Designing a nanobody against an endonuclease

The target was an endonuclease with this sequence: MKWHVYMLRCSDDTIYTGITTDLNRRVEEHNSSLKGAKYTRTRRPTELIYSEQHEDKSSASKREHEIKKFSRVQKLGLLK

The starting nanobody, numbered sequentially along its chain, was: QVQLVETGGGLVQPGGSLKLSCAASGSTSSINSMGWYRQAPGKQRELVATMSSSGVTASEDSVKGRFTISRDNAKNTVYLQMNSLKPEDTAVYYCNAQDFSNGVQHYWGQGTQVTVSS

Backbone model:
């Protein structure tokens, strides 16, 4: 089972970080469903701008936590 | 690779309508979403409306009720129906496609000018 760490650019130009097993479904949830996050619900539409694959949830969660501590400049530095 | 070609831009009076088209070609089976962005002079490009491969849509608050994104899967074409156009809608409109299969890959069209002026 592949895990993804991802970043969304929100409509207010802020960045949301999360993890999922299904990027397509998760982006749809953020843009249209109460199953998304409260943060993104009021900041639609959102755009997927970054993802990376991980072998398990533990690795993905650790990386998500790390990225959430990055500055905006550091987060944007991952886009490439 | 994906190539995107926009058509349908032009000059229209306030209150008028335009329908933009974006035809996708190439490796289109890998596209996860398509959408429309716009860029007014001196401003950053902004996401206007997006549609996922399953048909889920989202749009910017300033265009809700006026703009509708749709698609024709047989033609690999996405559309933006723009009604009740205002001068502040004046911008170059860009089609975008996203492929999530290996990281995030964006593809952009050349842009089509929309001008709303009397």
């Amino acid at each position: 089972m592949k895990w993804h760490v991802y970043m969304l650019r929100c409509s207010d130009d802020t960045i949301y970080t999360g993890i999922t097993t299904d990027l397509n479904r998760r982006v749809e949830e953020h843009n249209s469903s109460l199953k998304g996050a409260k943060y993104t619900r009021t900041r639609r539409p959102t755009e997927l701008i970054y993802s990376e694959q991980h072998e398990d949830k533990s690795s993905a969660s650790k990386r998500e936590h790390e990225i959430k501590k990055f500055s905006r400049v550091q987060k944007l530095g991952l886009l490439k | 690779q994906v190539q995107l070609v926009e058509t349908g831009g032009g000059l229209v009076q306030p209150g008028g309508s335009l329908k933009l088209s974006c035809a996708a070609s190439g490796s289109t089976s890998s596209i996860n979403s398509m959408g429309w962005y716009r860029q007014a002079p001196g401003k950053q490009r902004e996401l206007v409306a997006t549609m996922s491969s399953s048909g889920v849509t989202a749009s910017e608050d300033s265009v809700k009720g006026r703009f509708t994104i749709s698609r024709d899967n047989a033609k690999n074409t996405v559309y933006l129906q723009m009604n009740s156009l205002k001068p502040e809608d004046t911008a170059v409109y860009y089609c975008n496609a996203q492929d999530f299969s290996n990281g995030v890959q964006h593809y952009w069209g050349q842009g089509t000018q929309v001008t709303v002026s009397s």

All structures and changes in binding described here came from computation, not measurement.

The first variant, Val56→Tyr in the nanobody's CDR2 loop, was predicted to bind far more weakly than the parent sequence. Valine had packed against the target's Glu28, on a helix, but with tyrosine no reliable binding pose emerged. A rigid aromatic ring may have been hard to fit there.

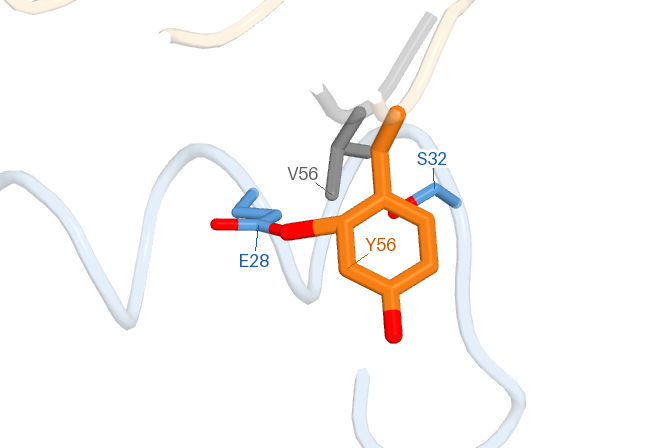
Val56→Tyr near the target's Glu28 and Ser32, with the old side chain gray, the new one orange and target residues blue. Throughout, dashed lines are the polar contacts of just the one model drawn; a bond that most other predictions lack is treated as absent in the text.

Ser59→Ala, also in CDR2, ranked about level with the parent sequence and was not kept. Both side chains only grazed the target's Arg44 and Pro45, so the serine hydroxyl seemed to contribute little.

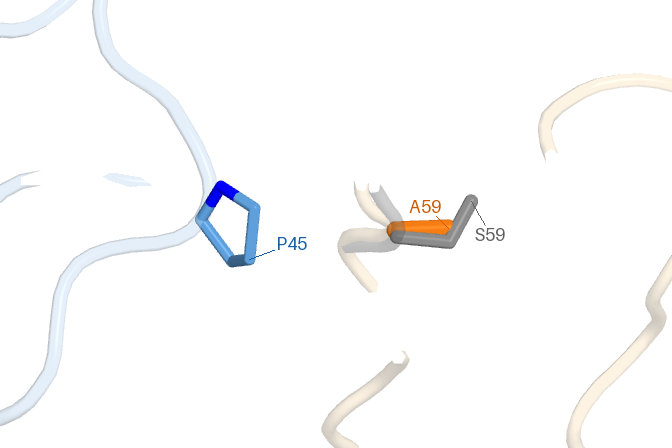
Ser59→Ala beside the target's Pro45.

Two CDR3 edits, Gln98→Leu and Gly103→Thr, together ranked far worse. Gln98 had lightly touched the target's Glu47 and Leu48, and Gly103 its Ser51, yet the variant could not be placed confidently. Such faint contacts did not explain the loss, and either edit could have been responsible.

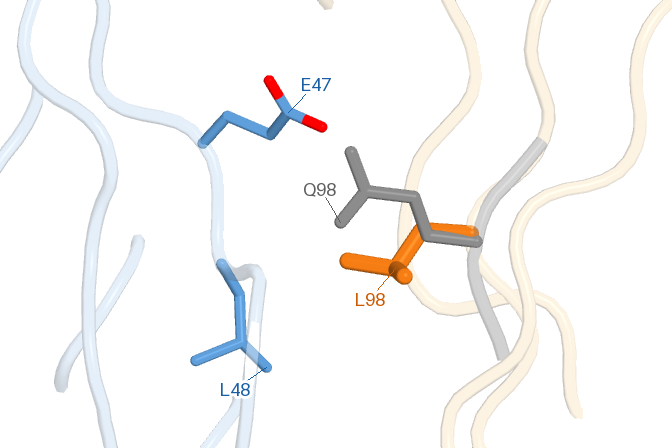
Gln98→Leu near the target's Glu47 and Leu48, overlaid on the parent pose.

Ser54→Asp in CDR2 was far inferior by the score. The serine had formed a hydrogen bond with the target's Glu28, and the variant had no dependable pose. Aspartate replaced a hydrogen bond donor with a negative charge beside another negative charge, so repulsion was a likely cause.

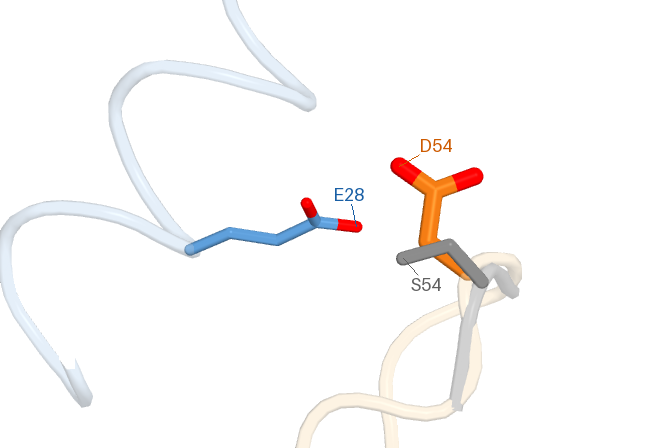
Ser54→Asp and the target's Glu28, overlaid on the parent pose.

With Phe100→Arg in CDR3, predicted binding was much weaker. The phenylalanine had rested on the target's Leu23, Asn24 and Leu48, while the arginine variant found no convincing fit. That largely hydrophobic patch probably suited a ring better than a charged group that prefers water.

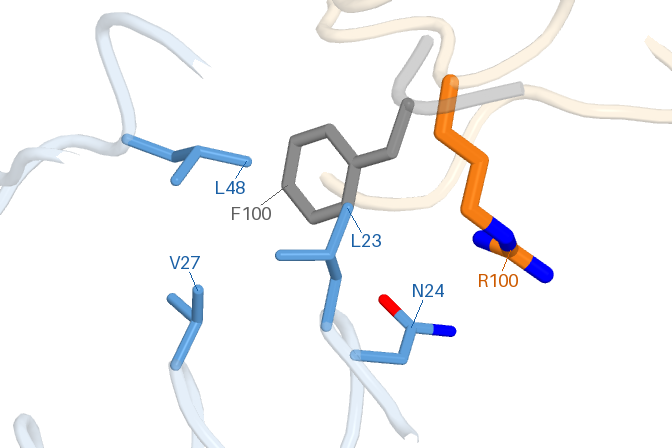
Phe100→Arg by the target's Leu23, Asn24, Val27 and Leu48, overlaid on the parent pose.

Combining Asn32→Ser in CDR1 with Ser101→Glu in CDR3 gave a variant that ranked worse. Serine preserved the asparagine's hydrogen bond to the target's Asn24 but lost its packing there, and position 101 gave up a faint touch on the target's Gln53. The nanobody's Phe100 gained a contact with the target's Val27, apparently too little to compensate. The lost packing may have mattered, though the two edits could not be separated.

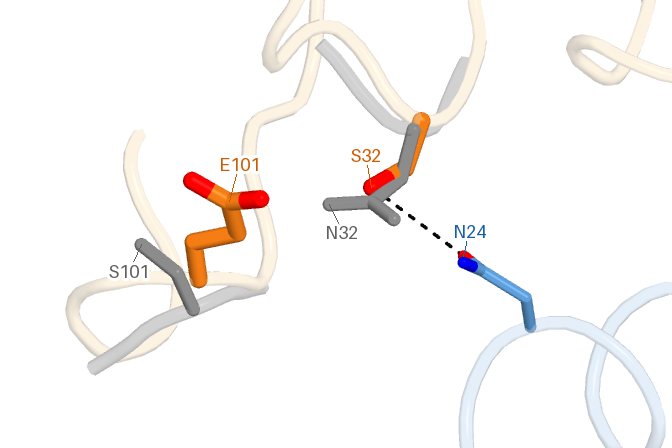
Asn32→Ser and Ser101→Glu, shown with the target's Asn24.

Ser53→Tyr in CDR2 left the ranking essentially unchanged, and serine stayed. It had only brushed the target's Asn24, and tyrosine made no lasting contact, suggesting that the ring had room but nothing to grip.

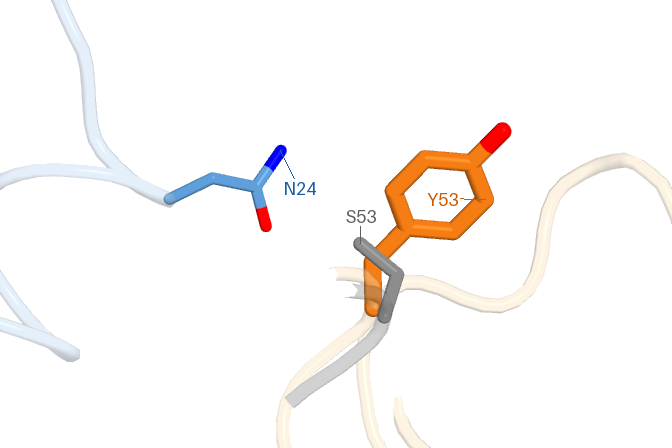
Ser53→Tyr near the target's Asn24.

The Ser59→Met variant was predicted to bind far more weakly. Serine's slight contact with the target's Arg44 and Pro45 gave way to a complex with no trustworthy pose. The contacts offered no clear reason for so large an effect.

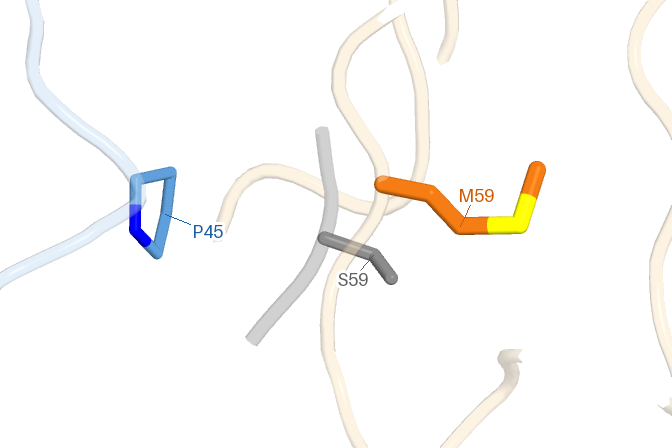
Ser59→Met next to the target's Pro45.

Val104→Phe in CDR3 ranked far below the parent sequence. Valine had lain against Leu48, Ile49 and Tyr50 on a target strand, and the phenylalanine variant could not be positioned reliably. Both residues are hydrophobic, so the ring's size or shape was the likelier problem.

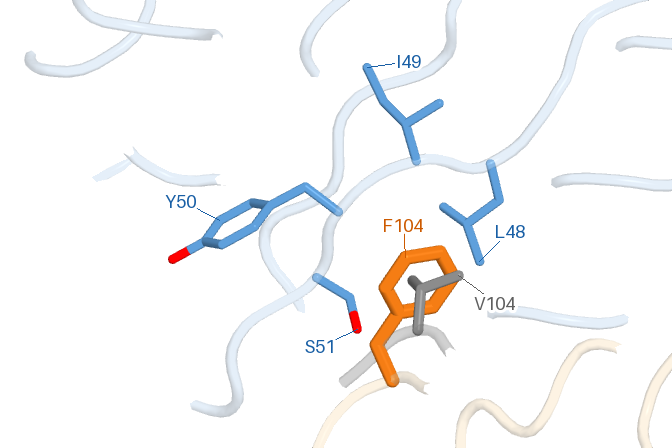
Val104→Phe along the target's Leu48, Ile49, Tyr50 and Ser51.

Ser59→Leu together with Phe100→Tyr was predicted to bind more tightly, and this variant became the parent sequence. Leucine, like serine, only skimmed the target's Arg44 and Pro45. Tyrosine retained the ring's packing on the target's Leu23, Asn24 and Leu48 and added Val27. Fuller coverage of that patch was a plausible reason for the gain, but neither edit was tested alone. Leucine's acceptance also suggested that bulk alone had not been methionine's problem.

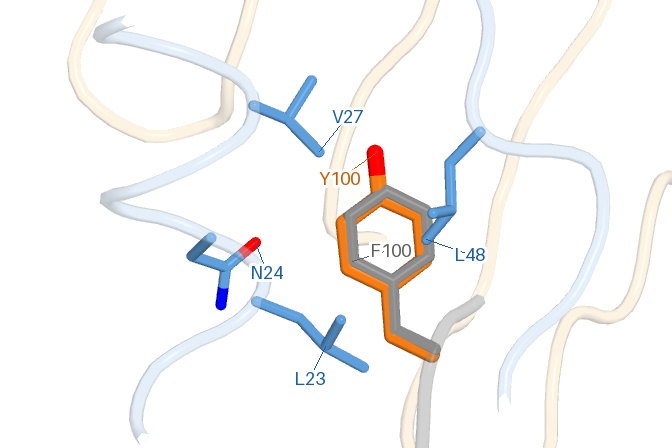
Phe100→Tyr among the target's Leu23, Asn24, Val27 and Leu48.

Val56→Arg with Leu59→Thr ranked better, and both edits were carried forward. Arginine kept valine's packing on the target's Glu28, reached the target's Ser32 in a neighboring loop and formed a hydrogen bond to its backbone. Threonine stayed as marginal to the target's Arg44 and Pro45 as leucine had been. A flexible, positive side chain may have suited the acidic surroundings better than the tyrosine tried at 56, although the gain belonged to the pair.

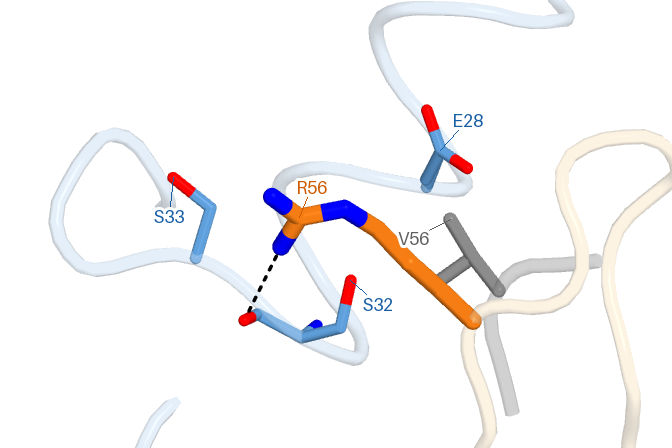
Val56→Arg beside the target's Glu28, Ser32 and Ser33.

The pairing of Asn32→Tyr in CDR1 and Ser52→Glu in CDR2 was far inferior by the score and yielded no credible pose. Asn32 had packed on and hydrogen bonded to the target's Asn24, and Ser52 had done the same with its Glu28. Crowding by the ring, repulsion between the glutamates, or both could have disrupted the fit.

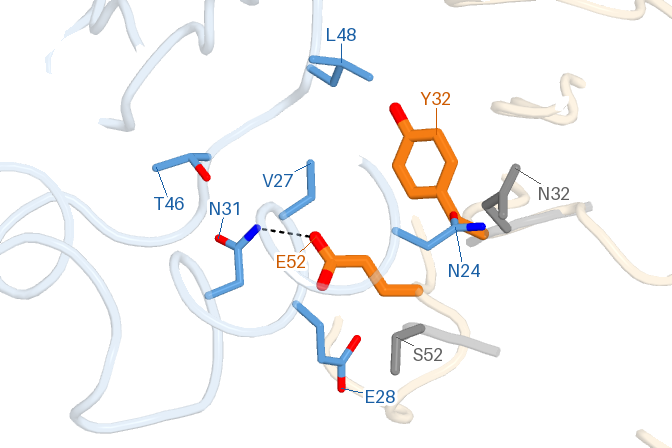
Asn32→Tyr and Ser52→Glu with the target's Asn24, Val27, Glu28 and Asn31.

Predicted binding was far weaker for Ser53→Arg plus Tyr100→Glu. Ser53 had scarcely met the target's Asn24, whereas Tyr100 had covered its Leu23, Asn24, Val27 and Leu48. The variant's placement was uncertain. A charge on the hydrophobic patch was the natural suspect, echoing arginine at 100, but the edit at 53 could have contributed.

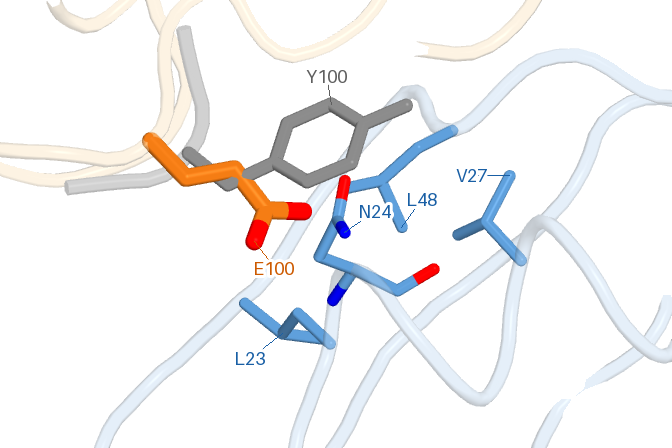
Tyr100→Glu by the target's Leu23, Asn24, Val27 and Leu48, overlaid on the parent pose.

Ser33→Phe in CDR1 was superior by the score and joined the parent sequence. Serine had made no consistent contact, while phenylalanine packed on the target's Val27 and Glu28. The nanobody's Val104 also picked up the target's Ser51. The ring appeared to fill unused space against the helix, covering nonpolar surface.

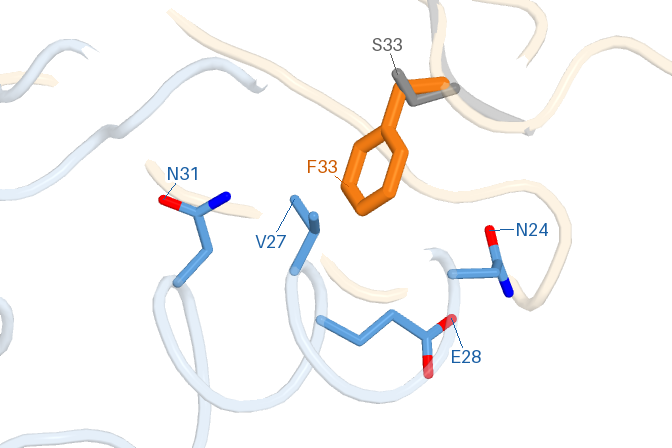
Ser33→Phe facing the target's Asn24, Val27, Glu28 and Asn31.

At the same position, Phe33→His ranked worse. Histidine still packed on the target's Val27 but no longer on its Glu28. The smaller, more polar ring presumably covered the helix less well.

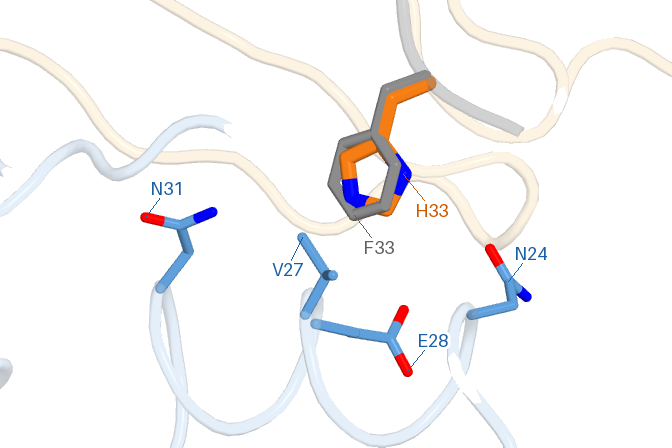
Phe33→His facing the target's Asn24, Val27, Glu28 and Asn31.

Asn32→Pro was predicted to bind more weakly. Proline maintained the packing on the target's Asn24 but lost the hydrogen bond, the reverse of the earlier serine. Asparagine seemed valuable for supplying both, though proline may also have constrained the loop.

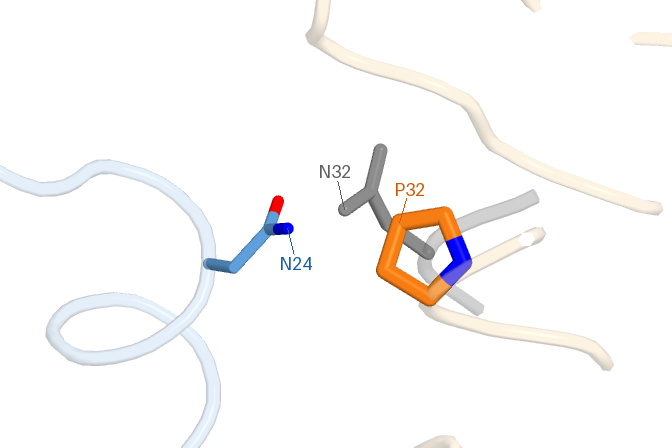
Asn32→Pro beside the target's Asn24.

Ala58→Ser in CDR2 ranked about the same as the parent sequence and was set aside. Serine matched alanine's packing on the target's Asn31 and Pro45 and added a hydrogen bond to the Asn31 backbone. That bond may only have repaid the cost of taking the hydroxyl out of water.

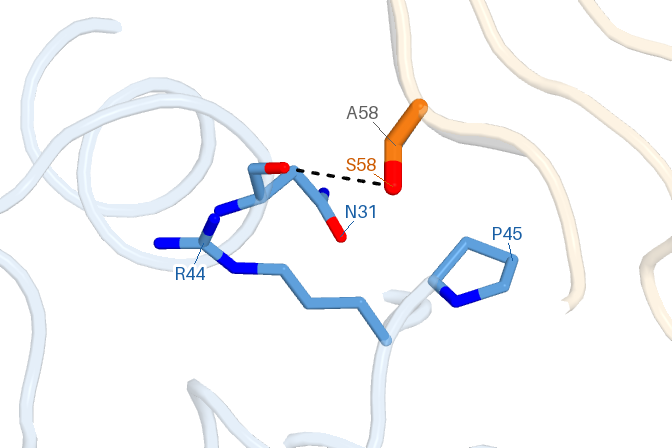
Ala58→Ser near the target's Asn31, Arg44 and Pro45.

The best design overall carried Ser33→Phe, Val56→Arg, Ser59→Thr and Phe100→Tyr. It ranked far better than the starting nanobody and had a confidently predicted interface.

Its sequence was: QVQLVETGGGLVQPGGSLKLSCAASGSTSSINFMGWYRQAPGKQRELVATMSSSGRTATEDSVKGRFTISRDNAKNTVYLQMNSLKPEDTAVYYCNAQDYSNGVQHYWGQGTQVTVSS

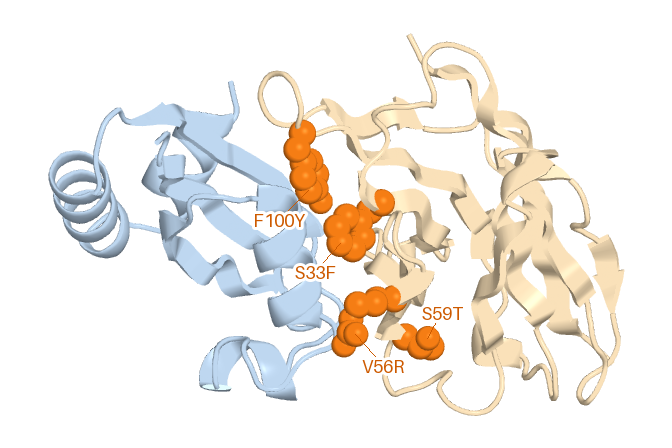
The final complex, with the target pale blue, the nanobody pale orange and the side chains that differ from the start as orange spheres.

The predictions favored aromatic rings on the target's hydrophobic surface: nanobody Tyr100 over Leu23, Asn24, Val27 and Leu48, and nanobody Phe33 over Val27 and Glu28. Around the target's acidic Glu28, they favored small hydrogen bond donors at nanobody positions 52 and 54. They also favored the design with Arg56, which packed on the target's Glu28 and Ser32, although its backbone hydrogen bond did not appear in the final model. Asparagine was preferred at nanobody position 32, where it both packed and bonded with the target's Asn24.

Along the target's strand from Leu48 to Ser51, the predictions preferred a compact valine at nanobody position 104, and either alanine or serine served at 58, by the target's Asn31 and Pro45. The nanobody's Tyr37, Leu47, Glu60 and His106 contacted the target between Pro45 and Leu48 but were never varied. The changes to avoid, by these predictions, were a charge at 100, an acid facing the target's Glu28, an aromatic ring at 56 or 104, methionine at 59 and the paired edits at 98 and 103.